Design review: a minibinder against a DUF5318 family protein from Corynebacterium

The target is a DUF5318 family protein from Corynebacterium, and the sequence shown may be only one domain of it. The binder is a 78-residue minibinder. Every structure and every binding effect described here is computed from models; nothing has been measured in the lab.

Target sequence: MRSSAYVVETNCPQIITLPRPGTIGRVFAYSREVSHEWRRRMTLKDFRKGRVRPEDVCDADFLLRAAADHHGTVTPRACPICSEPMREVSWIYGDNLGRRSGTARSEEEIDRIVSEVGPVTVHVVEVCGHCRWNHLLKEVTAVPVV

Starting binder sequence: MSEEFREFFRRAMRLLDEDQDELRELLREHGLEELTVDDVREVFRMLERGPEPGETPEDIMGDFLSLLYARLIERRAQ

The predicted pose of the binder on its target:
Amino acid sequence: MRSSAYVVETNCPQIITLPRPGTIGRVFAYSREVSHEWRRRMTLKDFRKGRVRPEDVCDADFLLRAAADHHGTVTPRACPICSEPMREVSWIYGDNLGRRSGTARSEEEIDRIVSEVGPVTVHVVEVCGHCRWNHLLKEVTAVPVV
Amino acid sequence: MSEEFREFFRRAMRLLDEDQDELRELLREHGLEELTVDDVREVFRMLERGPEPGETPEDIMGDFLSLLYARLIERRAQ
């Protein structure tokens, strides 16, 4: 199913542009996306067929759950295991980040960091706070739009 | 920040100086046994340079969380 025309009409670099409250004036875009949606689908297929136990996929670390709670945003997609709401949390990486590399950041923080230091790598992870399902959704580069 | 994480942060800070065996147990209790006492010490040392102007206690705890998690991931990749 297509998302809104606004998202589809945004061109290169690929801008993730569905407006959310607080994203007005965003000055970065995502590029070079590597999606892990295929791996997510295969894991869930194995789960449905009983090849993988819940404890094997619902193993979000204490620190990952804390990061999702503190830095994450609520996602409209329900947990594929327990149907509860989930959060997405973004992790940033880059040689230009020094101590900030490997840290969890909100979109607003990424906006400021990219404006300051240029492109950074972002890993987006979904986390269920209820059953501890977690999965890497994608790896992207956040780049300045201007 | 969850109250569970705030309590973990406070206990880790206290136990680092008072009882390193209990700190190891705290790490094990939270599934963080790949981390060492030295990992926790180093993260606190990085934070002891003092808060940046305008940093709140929440910001410091967020930094602790992120730095500690980065070390956990490094340990698991070895």

The site on the target combines three surfaces. A helical stretch, F62 to H71, offers greasy side chains (F62, L63, L64, A66, A67) beside polar ones (D69, H70, H71). A loop carries two arginines, R99 and R100. Strands supply W91, Y93 and the run from G102 to R105. D61 sits at the edge, a lone acid.

In the starting model, the binder's last helix, helix 4, does much of the work. Its L65, L68 and Y69 cover the target's greasy helix, S66 reaches T103 and A104, and R76 pairs with D61. At the binder's other end, M1, F5 and F8 lie against H70, F62 and A66. This design is the first reference.

The opening round makes F5->L/R76->K. F5, on helix 1 of the binder, rests on target F62 and A66, while R76, near the end of helix 4, forms a salt bridge with target D61. Predicted affinity falls, and the reference stays. L5 keeps A66 but loses F62, and K76 has only a marginal contact with D61, even though its charge is the same. The weaker contacts at both places probably contribute, but the round cannot divide the blame.

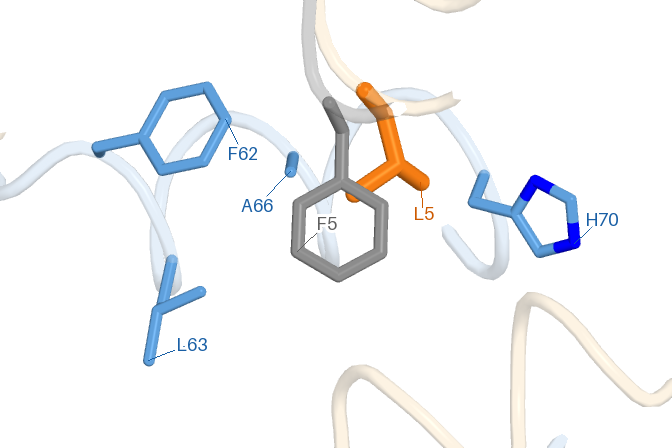
F5->L near target F62, L63, A66 and H70, with the old side chain in gray, the new one in orange and the target in blue. Each close-up shows one of several predicted models, with close polar atoms joined by dashes; the text counts only contacts that most of the models share.

Next comes Y69->D, a single mutation in the middle of helix 4. Y69 lies against target L63, L64 and W91. With D in its place, predicted affinity falls and the reference is kept. The model does not settle on a reliable placement for D69. A small charged side chain is likely a poor substitute for an aromatic ring on such a greasy patch.

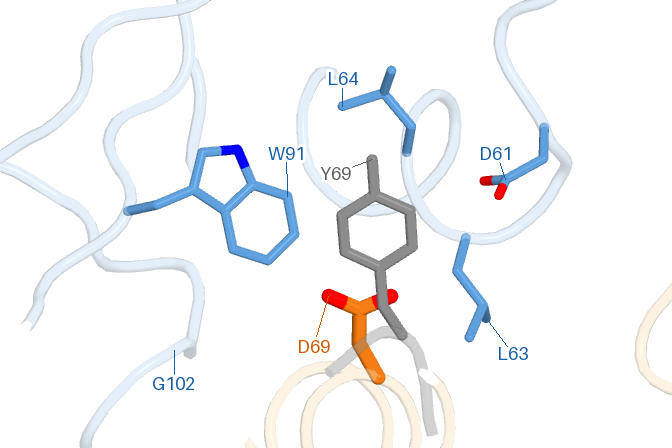
Y69->D beside target D61, L63, L64, W91 and G102.

The following round pairs G50->Q with E58->R. G50 is in a binder loop without a lasting contact, and E58, early in helix 4, only grazes target H70. Predicted affinity rises, so this double mutant becomes the reference. The contacts do not readily explain why: Q50 still has no lasting partner, and R58 now sits near target R99, which has the same charge. Elsewhere, the binder's D59 gains an H-bond to H70, which may help.

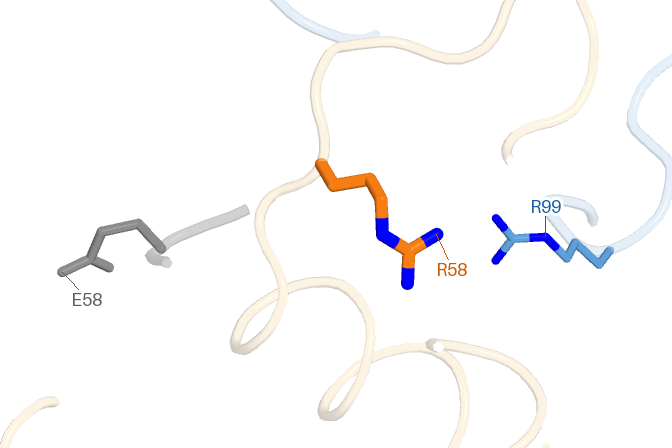
E58->R near target R99, with the old binder laid onto the new pose.

R58->I then tests the new arginine, whose only noted neighbor is the like-charged R99. Predicted affinity stays level, and the reference does not change. I58 lies against target H70 and its backbone H-bonds to that residue, while the whole pose shifts. Losing the charge clash brings no clear benefit, perhaps because contacts change elsewhere too: L65 gives up A67 as S66 gains W91.

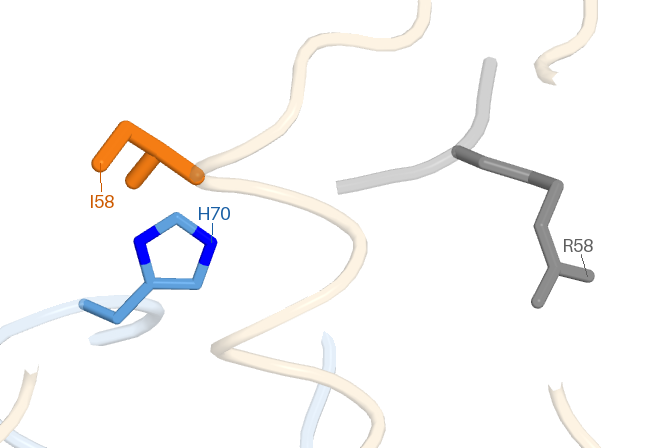
R58->I near target H70, with the old binder laid onto the new pose.

M61->F/L68->I changes two helix 4 residues. M61 only brushes target H70, whereas L68 is set against target L63. Predicted affinity falls, and the mutations are dropped. Both new side chains keep the same partners as before, so the contact list gives no reason. A difference in fit between L and I is possible, but the larger F61 could equally be responsible.

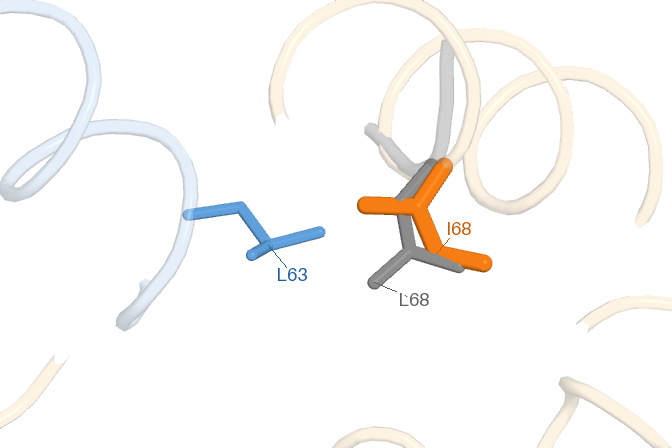
L68->I against target L63.

Y69->F/R76->H returns to two earlier positions. Y69 covers target L63, L64 and W91, and R76 holds its salt bridge with D61. Predicted affinity falls sharply, leaving the reference in place. F69 still meets L63 and W91 and adds target Y6, but loses L64; H76 finds no lasting partner. Loss of the charge pairing with D61 is a plausible cause, though the missing tyrosine hydroxyl cannot be excluded.

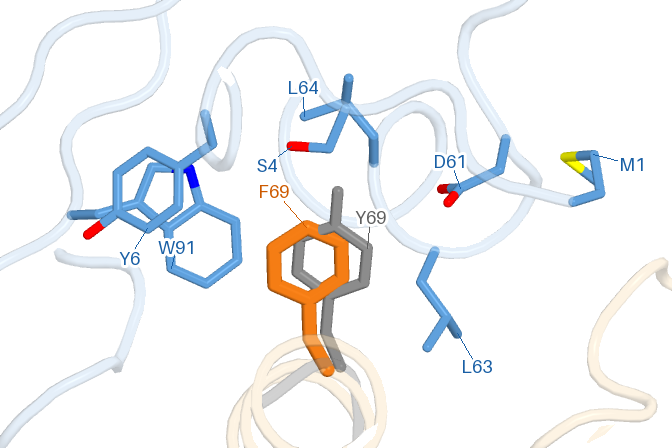
Y69->F among target M1, S4, Y6, D61, L63, L64 and W91.

L68->A trims the side chain that rests on target L63, and nothing else changes in the sequence. Predicted affinity falls sharply, and the reference holds. A68 scarcely reaches L63, and the pose shifts. Here the loss belongs to one position: alanine is probably too small to fill the greasy contact that leucine makes.

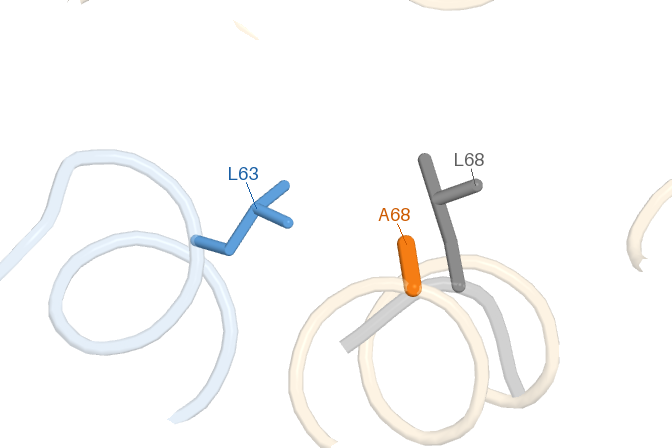
L68->A near target L63.

M46->Y/L65->V/R76->T alters three contacts at once. M46, on helix 3, lies against target R99; L65 covers target L63, A66 and A67; R76 pairs with D61. Predicted affinity falls, so none of the three is carried forward. Y46 and V65 keep their predecessors' partners, but T76 has no lasting contact. Being uncharged, it cannot replace the salt bridge, which is the likeliest visible cost. The binder's D59 also comes close to target E109, another acid.

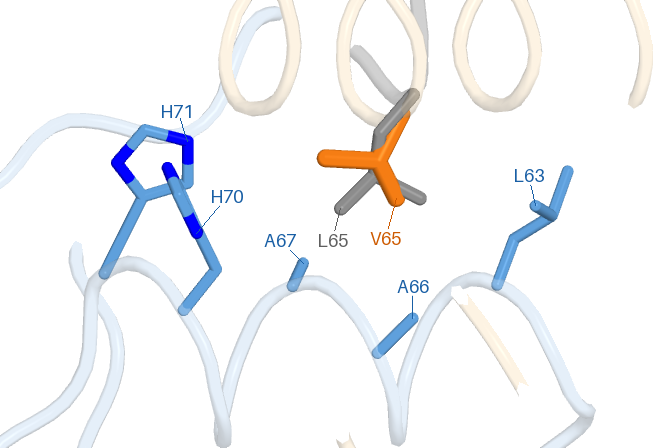
L65->V beside target L63, A66, A67, H70 and H71.

A70->N adds a polar side chain to helix 4, where A70 barely meets target G102. Predicted affinity rises sharply, and the mutant becomes the new reference. N70 forms an H-bond to target Y93, a bond alanine's side chain cannot make. The binder's L47 and Q50 also move onto R99, with Q50's backbone H-bonding to it. The new bond is the most direct explanation, although the gains around R99 may share in it.

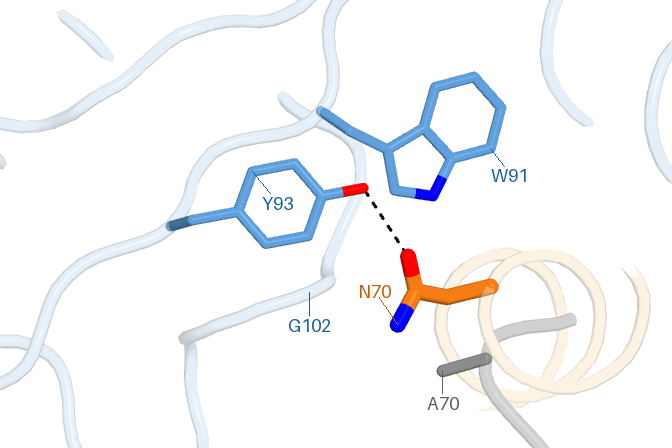
A70->N near target W91, Y93 and G102.

E34->R/L65->D/Y69->V comes next. E34 is in a loop with no lasting target contact, L65 lies on target L63, A66 and A67, and Y69 now touches D61 as well as L63, L64 and W91. Predicted affinity falls sharply, and the reference remains. D65 gains an H-bond to H71 but retains only A67 of its greasy partners; V69 keeps L63 and W91 alone. Putting a charge on a greasy surface and shrinking an aromatic side chain both probably hurt, in proportions this round cannot show.

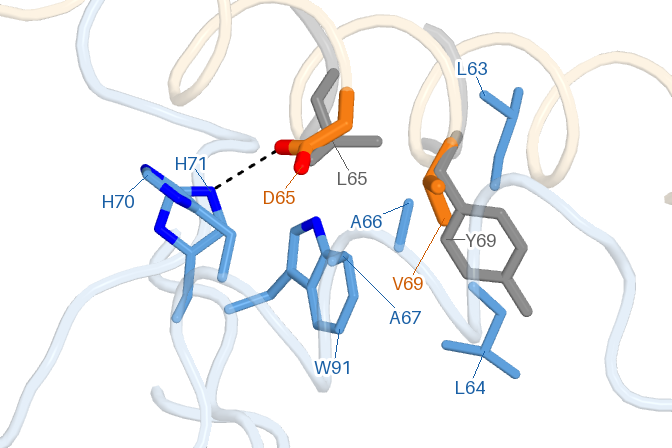
L65->D and Y69->V near target L63, L64, A66, A67, H70, H71 and W91.

E34->Q revisits the loop position by itself, again starting from a side chain without a lasting partner. Predicted affinity is essentially unchanged, and the reference stays. Q34 makes no lasting contact either, which fits a position that contributes little to the interface.

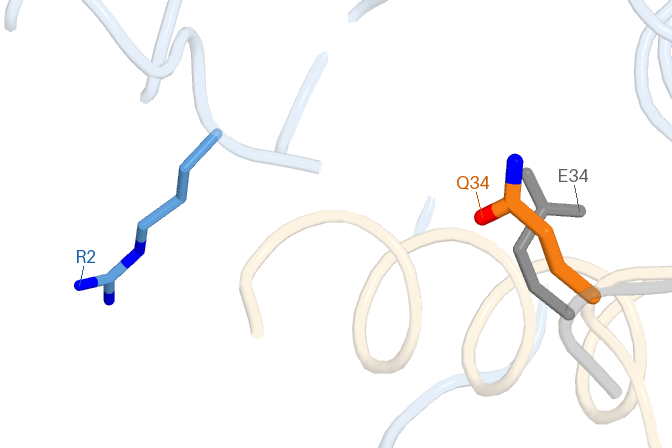
E34->Q, with target R2 drawn.

S2->H/H30->Y touches the outer side of the interface. S2 only skims target D69, and H30, on helix 2, rests on target F62. Predicted affinity holds steady, so the mutations are not adopted. H2 still only skims D69, and Y30 still rests on F62. One aromatic ring in place of another probably serves F62 about as well, although M1 loses H70 and E52 loses R99 in this model.

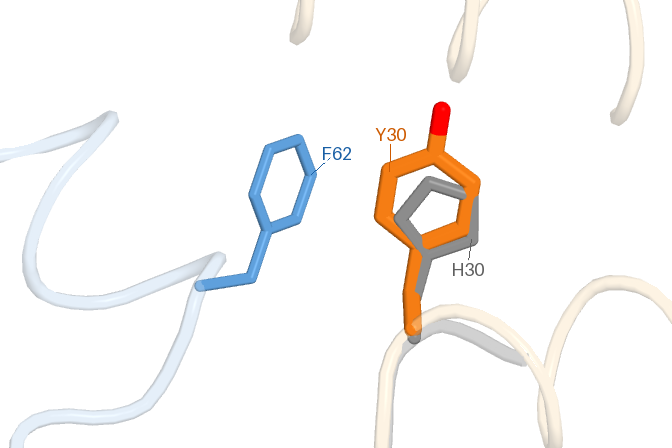
H30->Y against target F62.

M46->A/R49->E/R58->E changes three residues facing the arginine side of the site. M46 has only a slight contact with target R99, R49 has no lasting one, and R58 H-bonds to H70 and lies against it. Predicted affinity rises, and this triple mutant becomes the reference. A46 and E49 make no stronger contacts than before, while E58 keeps H70 without the H-bond. Swapping two positive charges for negative ones near R99 and R100 may improve the overall charge match, but no single mutation can claim the gain.

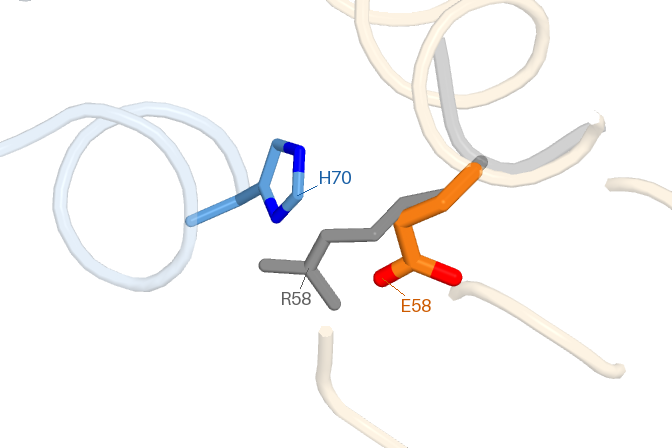
R58->E beside target H70.

M1->Y/L67->Q modifies both ends of the interface. M1 lies against target H70, and L67, on helix 4, covers G102 and T103. Predicted affinity falls sharply, and the reference is retained. Y1 keeps H70 and even gains an H-bond to H71, yet Q67 leaves G102 and T103 and just grazes R99. The loss of leucine's packing at 67 is the more visible cost, though the two mutations are not separated.

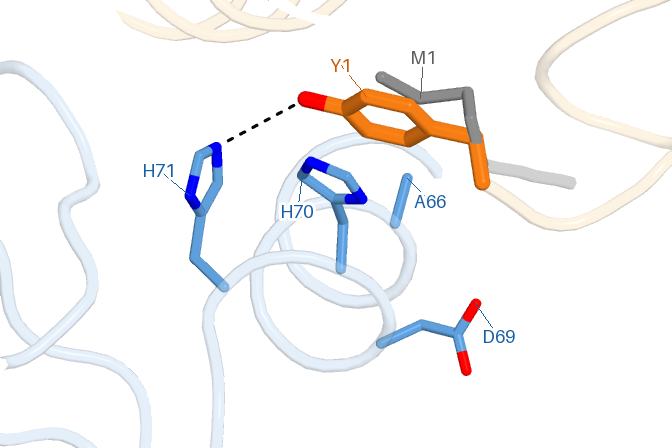
M1->Y near target A66, D69, H70 and H71.

F8->L/E52->S/L67->K spans three regions. F8 lies on target F62, E52 forms salt bridges with R99 and R100, and L67 covers G102 and T103. Predicted affinity falls, and the reference keeps its place. L8 still meets F62, S52 hardly reaches R99, and K67 keeps T103 while H-bonding to the backbone of R99 and S101. Those new bonds do not make up the difference, perhaps because the round removes an acid and adds a positive charge beside two arginines.

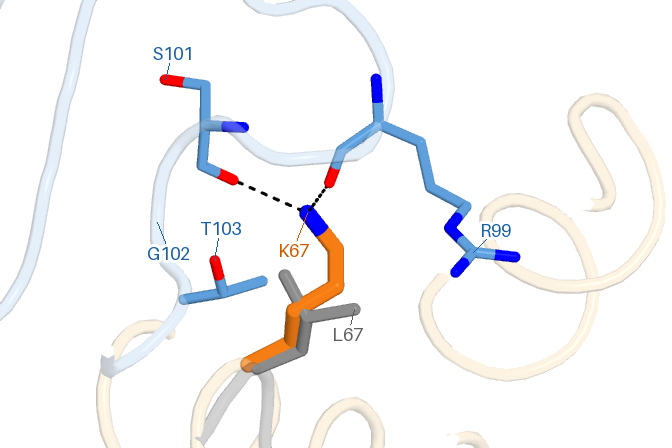
L67->K near target R99, S101, G102 and T103.

E52->G takes the loop acid alone, removing its salt bridges with R99 and R100 and its packing on R100. Predicted affinity falls, and the reference stands. G52 scarcely meets R99. With no other mutation present, the loss points to E52 itself, most simply through its negative charge.

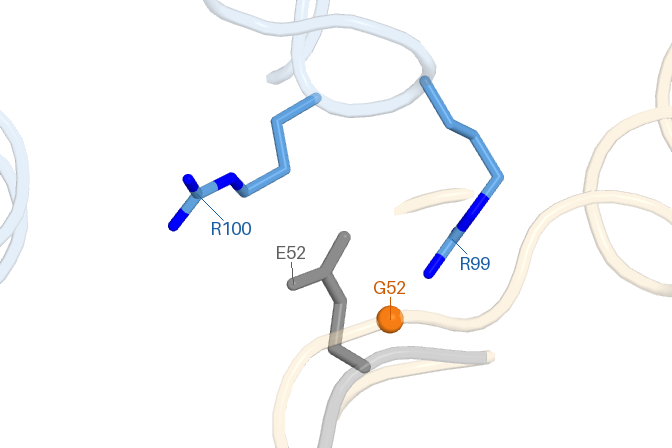
E52->G near target R99 and R100.

L65->F enlarges the side chain set against target L63, A66 and A67. Predicted affinity is about level, so the reference is left as it is. F65 keeps L63 and A66 but gives up A67. The larger greasy side chain seems tolerable here, with small gains and losses nearby, including new F5 contacts and a lost backbone H-bond from G62 to H71.

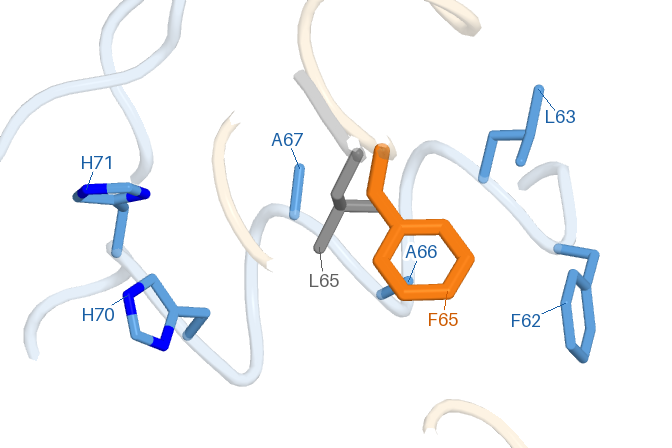
L65->F among target F62, L63, A66, A67, H70 and H71.

The best design overall is therefore the M46->A/R49->E/R58->E mutant, with predicted affinity far above the starting design's. It differs from the start by M46->A, R49->E, G50->Q and A70->N; position 58 has returned to its original E.

Final binder sequence: MSEEFREFFRRAMRLLDEDQDELRELLREHGLEELTVDDVREVFRALEEQPEPGETPEDIMGDFLSLLYNRLIERRAQ

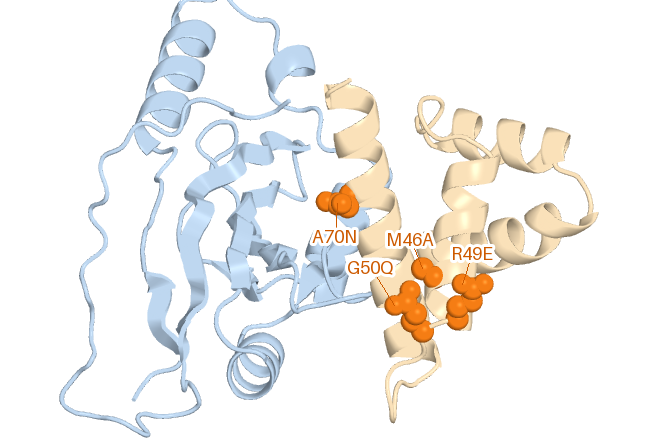
The whole final complex, with the target in pale blue, the binder in pale orange and the side chains that differ from the start as orange spheres.

What the predictions favor on this target is a helix with a greasy face, a few well-placed polar groups and acids near the arginines. On the binder's helix 4, L68 should stay a leucine-sized greasy residue against L63: alanine alone costs a great deal, and isoleucine is doubtful because it was tried only alongside M61->F. Position 65 also suits a greasy side chain, and F does about as well as L; the acid there appears only in a losing combination. Position 69 favors a tyrosine over L63, L64 and W91. Aspartate fails there by itself, while F and V are tested only with other mutations.

Polar side chains pay where they have a partner. N70, bonded to Y93, comes with the clearest single gain. An arginine at 76 suits D61, and K, H and T all accompany losses, though never alone. Near R99 and R100, an acid at 52 is worth keeping; E55 and D63 also pair with arginines in the final model but are never varied. At 67, leucine is the safer choice, since Q and K appear only in losing combinations.

Other positions are more forgiving. H30 can apparently become Y, E34 can become Q, and 58 accepts several side chains without a clear preference. The main things to avoid are small or charged residues on the greasy helix face, and the loss of acids facing the target's arginines.